# Reading a minibinder interface on a DUF4258 protein

Let's begin with the surface our binder covers: a patch of helices and neighbouring loops, where aromatic and aliphatic side chains lie among polar and charged ones. It belongs to our target, a DUF4258 domain-containing protein from Paenibacillaceae, and the binder is a 64-residue miniprotein with three helices. Every structure you will meet, and every gain, loss or tie, is a computed estimate rather than a measurement.

Here is the target, possibly one domain of the full protein: MEKTLFLKKVEEALDQQTLQMTEWASHAFWKAGFTTEHLRQLLLHPRKMTEDQEDGCEASYIIFGEKTKKAKVCISGGQVILVWLEYNKVPFIM

And here is the starting binder: MSEKKKLYVLYLFARIVQAVQEGNHEEVRKLFSEFDRAVEGDEELREFFRKFFNILFFLALRNQ

The binder's second helix lies along the target's His27, Trp30, Lys31 and Ala32. Its third helix passes target Glu23 and Trp30, then reaches Met21, Leu19, Gln17 and Thr36. Each variant carries one substitution in the binder and is compared with the incumbent, the best design so far. Try calling each result as we go.

## 1. D36N

We start in the second helix, where binder Asp36 rests against target His27 and hydrogen-bonds to it. D36N trades the carboxylate for an amide of similar size.

This is predicted to be very harmful. Asn36 keeps the hydrogen bond but no longer packs against the histidine. With target Lys31 also nearby, I infer that the negative charge matters here.

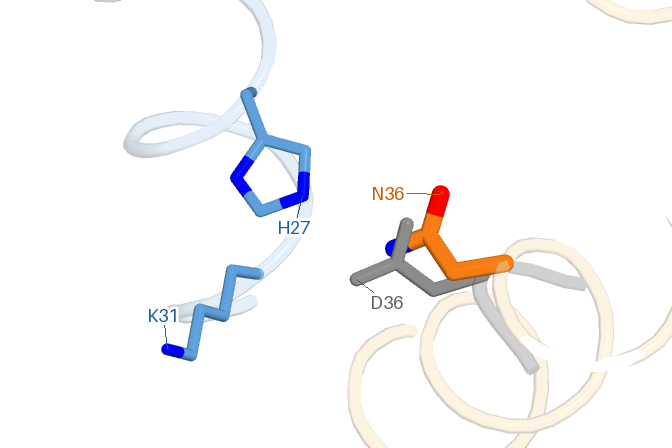
D36N beside target His27 and Lys31, with the old side chain in gray, the new one in orange and target residues in blue. In every panel, a dashed line is a polar contact in that particular model; the description keeps to bonds found in a majority of the models.

## 2. R29Q

Further back along that helix, binder Arg29 lies against target Ala32 and Val90. R29Q makes it shorter and uncharged.

The substitution is predicted to impair binding. Gln29 stays on Ala32 and gains a hydrogen bond to the backbone of target Lys31, but loses Val90. Perhaps the new bond cannot make up for giving up a long, positive side chain.

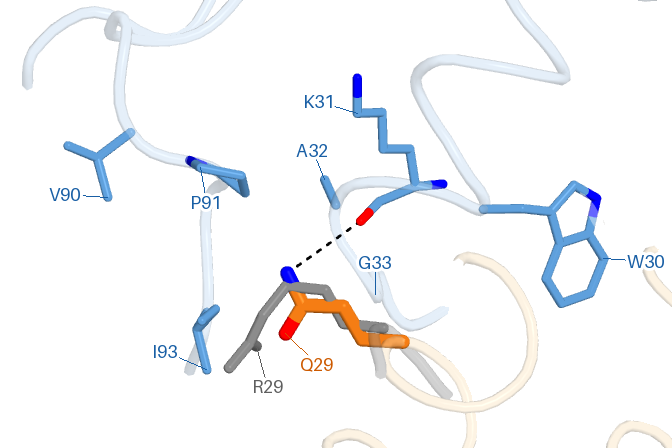
R29Q with target residues including Lys31, Ala32 and Val90.

## 3. Q64M

At the binder's C-terminus, Gln64 hydrogen-bonds to target Thr36 and touches both it and Glu37. Q64M puts a nonpolar side chain there.

The swap is predicted to be neutral, and the incumbent stays. Met64 gives up the hydrogen bond and lies against target Thr36 and Arg40. A chain end can probably exchange one modest contact for another at little cost.

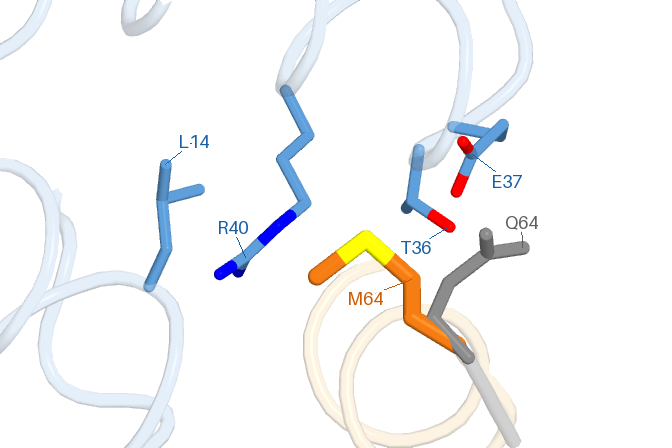
Q64M near target Thr36, Glu37 and Arg40.

## 4. L61I

Now to the third helix, where binder Leu61 sits against target Gln17 and Thr36. L61I moves the side chain's branch one carbon closer to the backbone.

That move is predicted to be strongly deleterious. Ile61 touches the same residues, and its backbone even hydrogen-bonds to Gln17, so the contacts alone don't explain it. Branching at the beta carbon may suit the helix, or the available space, poorly.

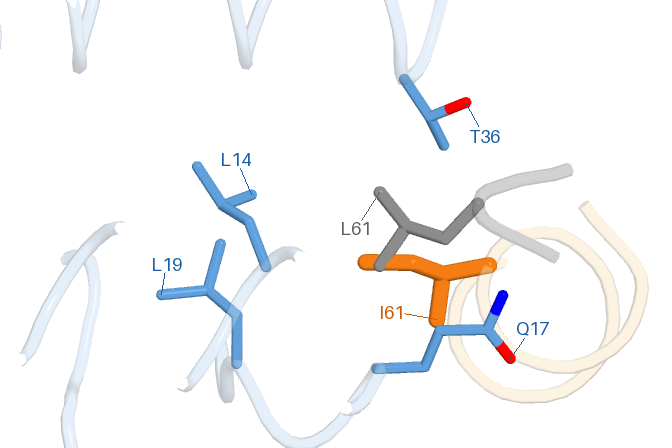
L61I among target Leu14, Gln17, Leu19 and Thr36.

## 5. F57W

Binder Phe57 fills a largely hydrophobic pocket formed by target Leu19, Met21, Phe29, Thr36 and Leu39. F57W enlarges the ring.

The larger ring is predicted to impair binding severely. Trp57 keeps those neighbours and hydrogen-bonds to the backbone of Leu19. Elsewhere, binder Asp36 gains a salt bridge to target Lys31, and binder Phe53 and Ala60 make new contacts with target Trp30. But Asp36 stops packing on target His27, and binder Leu61 leaves target Thr36. My reading is that the indole is too bulky and shifts the whole fit.

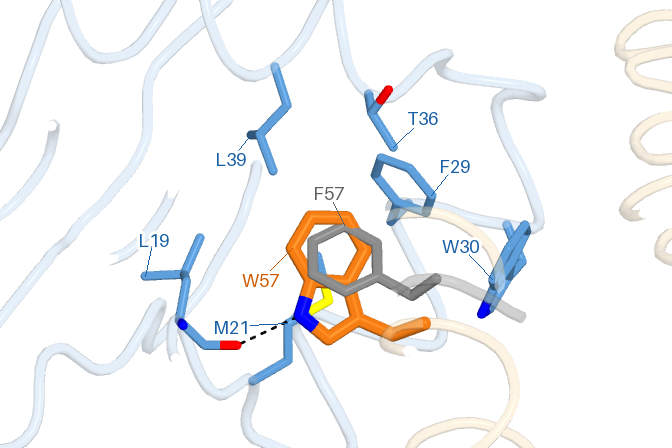
F57W with target Leu19, Met21, Phe29, Trp30, Thr36 and Leu39.

## 6. R50Y

Binder Arg50 lies along target Glu23 and forms a salt bridge with it. R50Y offers an aromatic ring instead.

Here the change is predicted to be harmful. Tyr50 touches target Glu23 and Ser26, but the salt bridge is gone. An acidic spot on the target probably values a positive partner more than extra packing.

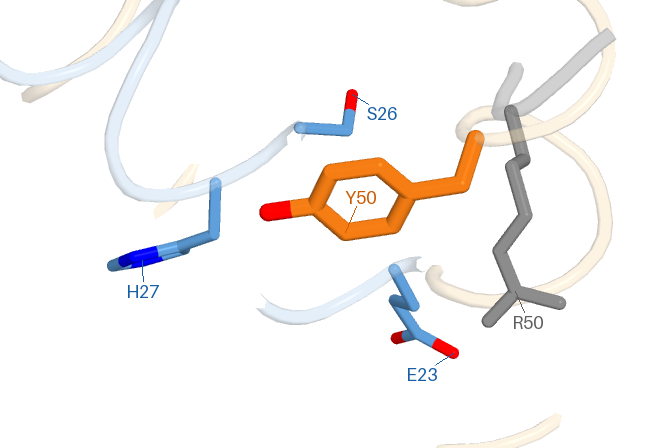
R50Y near target Glu23, Ser26 and His27.

## 7. F32L

Back in the second helix, binder Phe32 nestles against target His27, Trp30 and Lys31. F32L keeps the position hydrophobic while removing the ring.

This is predicted to be highly deleterious. The variant cannot be placed on the target with any confidence, so I have no new contacts to describe. The broad aromatic face is likely an anchor that leucine cannot replace.

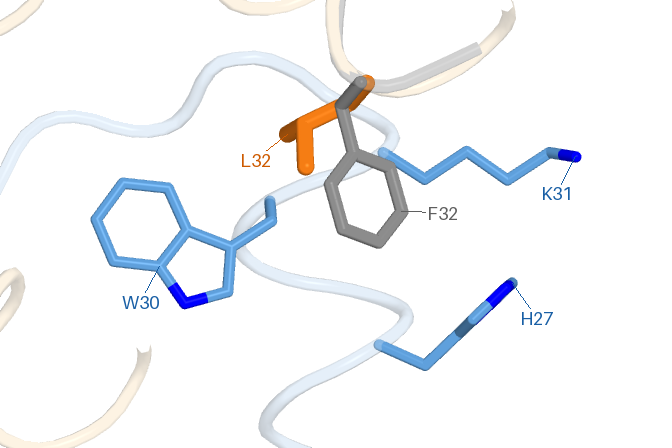
F32L, laid onto the incumbent's pose, with target His27, Trp30 and Lys31.

## 8. L61Q

We return to binder Leu61 and its target neighbours, Gln17 and Thr36. L61Q supplies a polar side chain with no beta branch.

Glutamine is predicted to impair binding, though less than isoleucine. Gln61 keeps both neighbours and its backbone hydrogen-bonds to Gln17, while binder Gln64 loses its hold on target Thr36. It may fit the helix better than isoleucine while still lacking leucine's nonpolar tip.

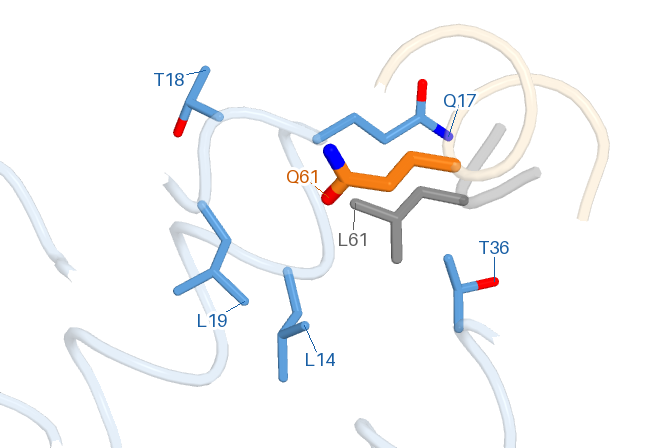
L61Q with target residues including Gln17, Leu19 and Thr36.

## 9. L61V

Stay with binder Leu61, still against target Gln17 and Thr36. L61V makes it smaller and beta-branched.

Valine is predicted to do great harm. It retains Thr36 but no longer reaches Gln17. Both beta-branched residues fare worse than glutamine, which suggests that shape matters even more than hydrophobicity here, and that leucine supplies both.

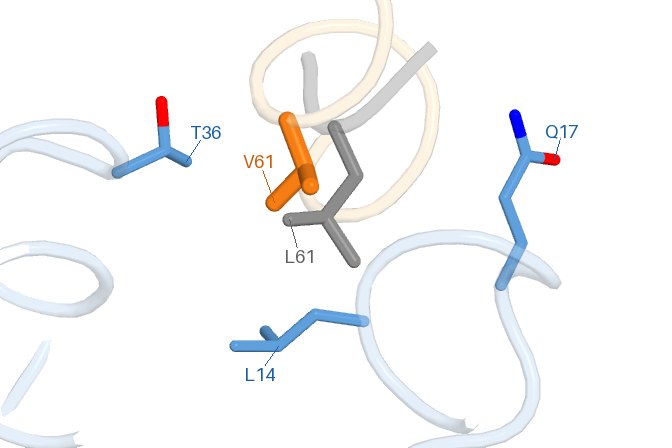
L61V near target Leu14, Gln17 and Thr36.

## 10. F58N

Next door to the pocket residue, binder Phe58 touches only target Gln17. F58N replaces its ring with a small amide.

This substitution is predicted to be beneficial, and the variant becomes the incumbent. Asn58 also touches Gln17, so there is no new partner to credit. Possibly a large hydrophobic ring is poorly buried against this polar loop, and a small polar group sits more comfortably.

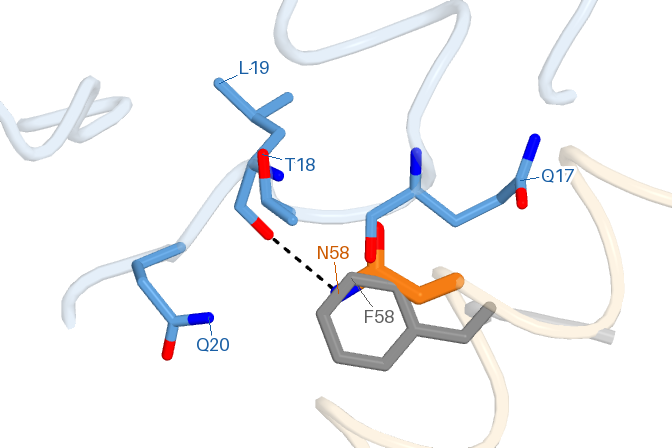
F58N beside target Gln17, Thr18, Leu19 and Gln20.

## 11. R62A

In our new incumbent, binder Arg62 also leans on target Gln17. R62A cuts it back to a methyl group.

Trimming it is predicted to improve binding, so we carry R62A forward with F58N. Ala62 still touches Gln17, and the contacts leave the gain unexplained. Alanine favors helices and has no flexible chain to immobilize, either of which could contribute.

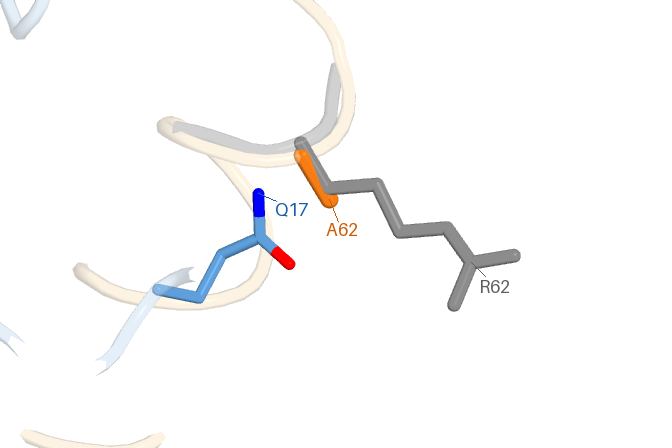
R62A next to target Gln17.

## 12. N54Q

Binder Asn54, also in the third helix, has no consistent contact with the target. N54Q lengthens it by one methylene.

The extra length is predicted to be helpful, and N54Q joins the incumbent. Gln54 hydrogen-bonds to the backbone of target Leu19 and Met21 and rests against Gln20. The amide chemistry is unchanged, so reach is the likely explanation: it now arrives at loop backbone groups that asparagine misses.

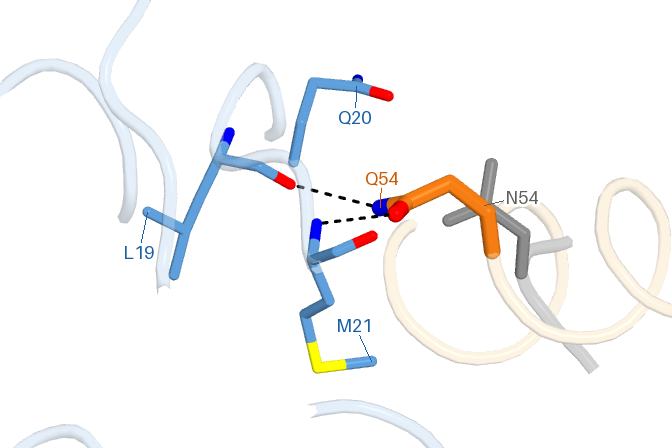
N54Q alongside target Leu19, Gln20 and Met21.

## 13. R29K

Let's revisit binder Arg29, which in this incumbent touches only target Ala32. R29K keeps the charge and most of the length.

Lysine is predicted to be harmless, with no advantage, so arginine stays. Lys29 lies on Ala32 just as before. Set beside the glutamine variant, though that has a different background, this suggests that either long, positive side chain will serve.

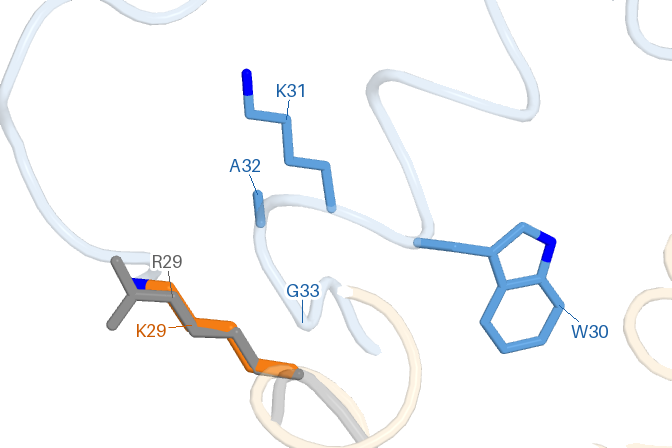
R29K with target Trp30, Lys31, Ala32 and Gly33.

## 14. F53L

Binder Phe53 is one of the hydrophobic residues gathered around target Trp30. F53L makes it smaller and aliphatic.

The replacement is predicted to be deleterious, and we keep phenylalanine. Leu53 still touches Trp30, so no partner is lost. Presumably a ring covers the indole more fully than leucine can.

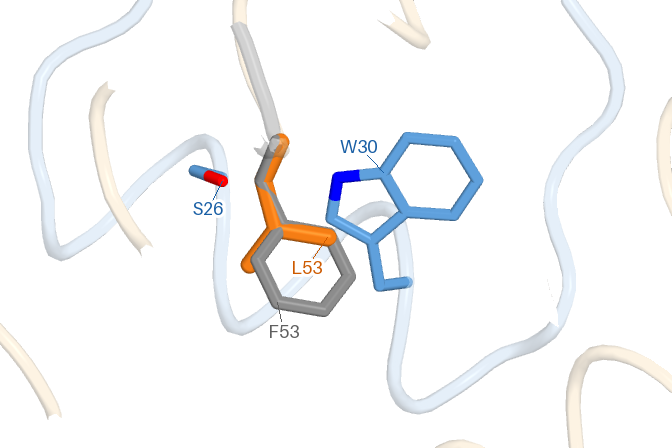
F53L near target Ser26 and Trp30.

## 15. V9G

Over in the first helix, binder Val9 makes no lasting contact with the target. V9G removes its side chain.

The effect is predicted to be neutral, and the incumbent is unchanged. Gly9 makes no steady contact either, although binder Arg29 now touches target Val90 and binder Arg46 forms a salt bridge with target Glu23. The position probably lies too far from the interface to matter much.

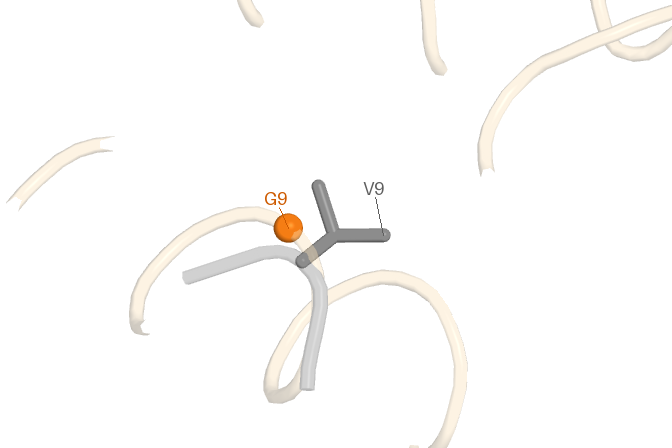
V9G, with no target residue close enough to be drawn.

## 16. S33D

Binder Ser33, in the second helix, likewise has no steady partner on the target. S33D introduces a negative charge.

This is predicted to leave binding about the same, so we don't adopt it. Asp33 forms a salt bridge with target Lys31, as does binder Asp36, and binder Arg29 gains contact with target Gly33. Exposed salt bridges often barely repay the cost of shedding water, which may be the case here.

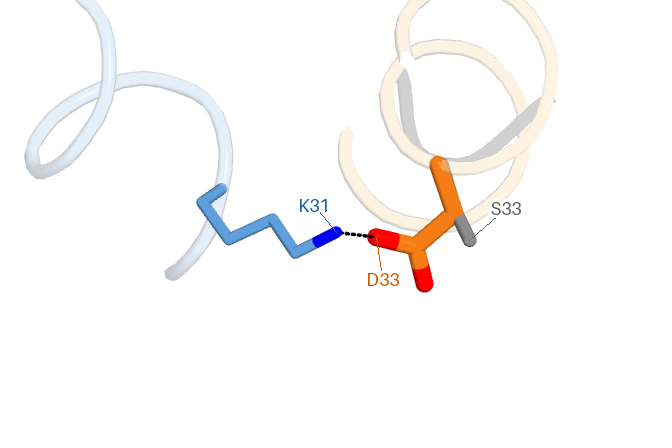
S33D beside target Lys31.

## 17. E47K

In the incumbent, binder Glu47 sits near the like charge of target Glu23. E47K reverses the binder's charge at that spot.

The reversal is predicted to be neutral, and Glu47 remains. Lys47 removes the like-charge pairing but finds no steady contact of its own. I suspect the repulsion is weak to begin with, screened by solvent.

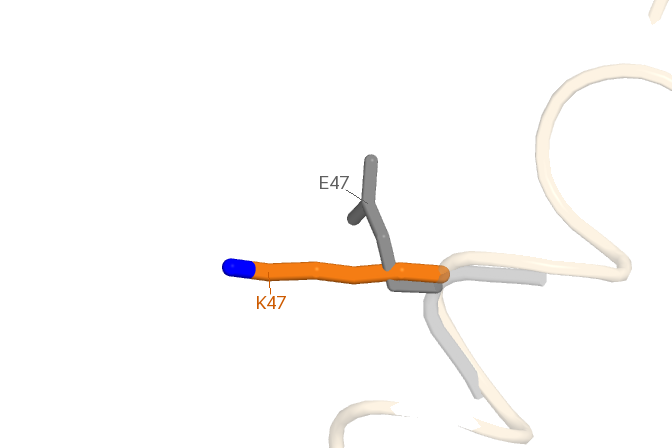
E47K, with no target residue near enough to be shown.

## What this target wants

The best design combines N54Q+F58N+R62A. It is predicted to bind far better than the starting design, and its interface is modelled with confidence.

Its sequence is: MSEKKKLYVLYLFARIVQAVQEGNHEEVRKLFSEFDRAVEGDEELREFFRKFFQILFNLALANQ

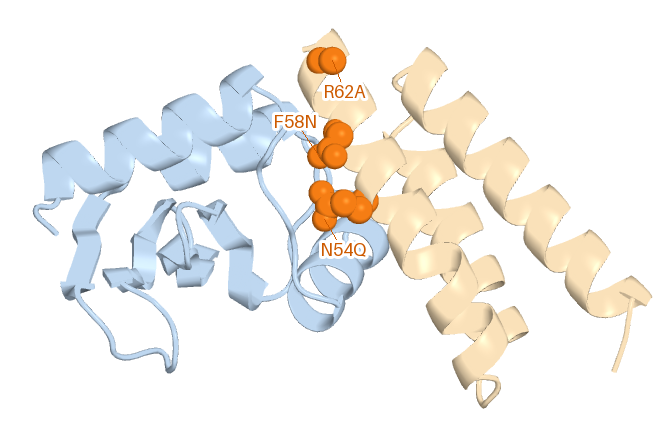
The final complex, with the target in pale blue, the binder in pale orange and the side chains that differ from the start as orange spheres.

So what do the predictions favor? First, they favor hydrophobic anchors of the right shape. Binder Phe32 and Phe53 meet target Trp30, supported by binder Val20, Val28 and Leu56, which go untested. Binder Phe57 fills the pocket around target Leu19, Met21 and Phe29, while binder Leu61 lies against target Leu14, Gln17 and Thr36.

Around those anchors, they favor an acid at binder position 36 facing target His27, an arginine at 50 by target Glu23, and a long, positive side chain at 29. Along the target's Gln17 to Met21 loop, they favor a binder glutamine at 54 that reaches the backbone, with small residues, asparagine and alanine, at 58 and 62.

They argue against swapping binder Phe32 or Phe53 for leucine, enlarging Phe57, putting beta-branched or polar residues at 61, and neutralizing 29, 36 or 50. The changes tried at binder positions 9, 33, 47 and 64 make little predicted difference. And remember that a new hydrogen bond or salt bridge is no guarantee: on this surface, the predictions reward keeping the anchors' fit intact.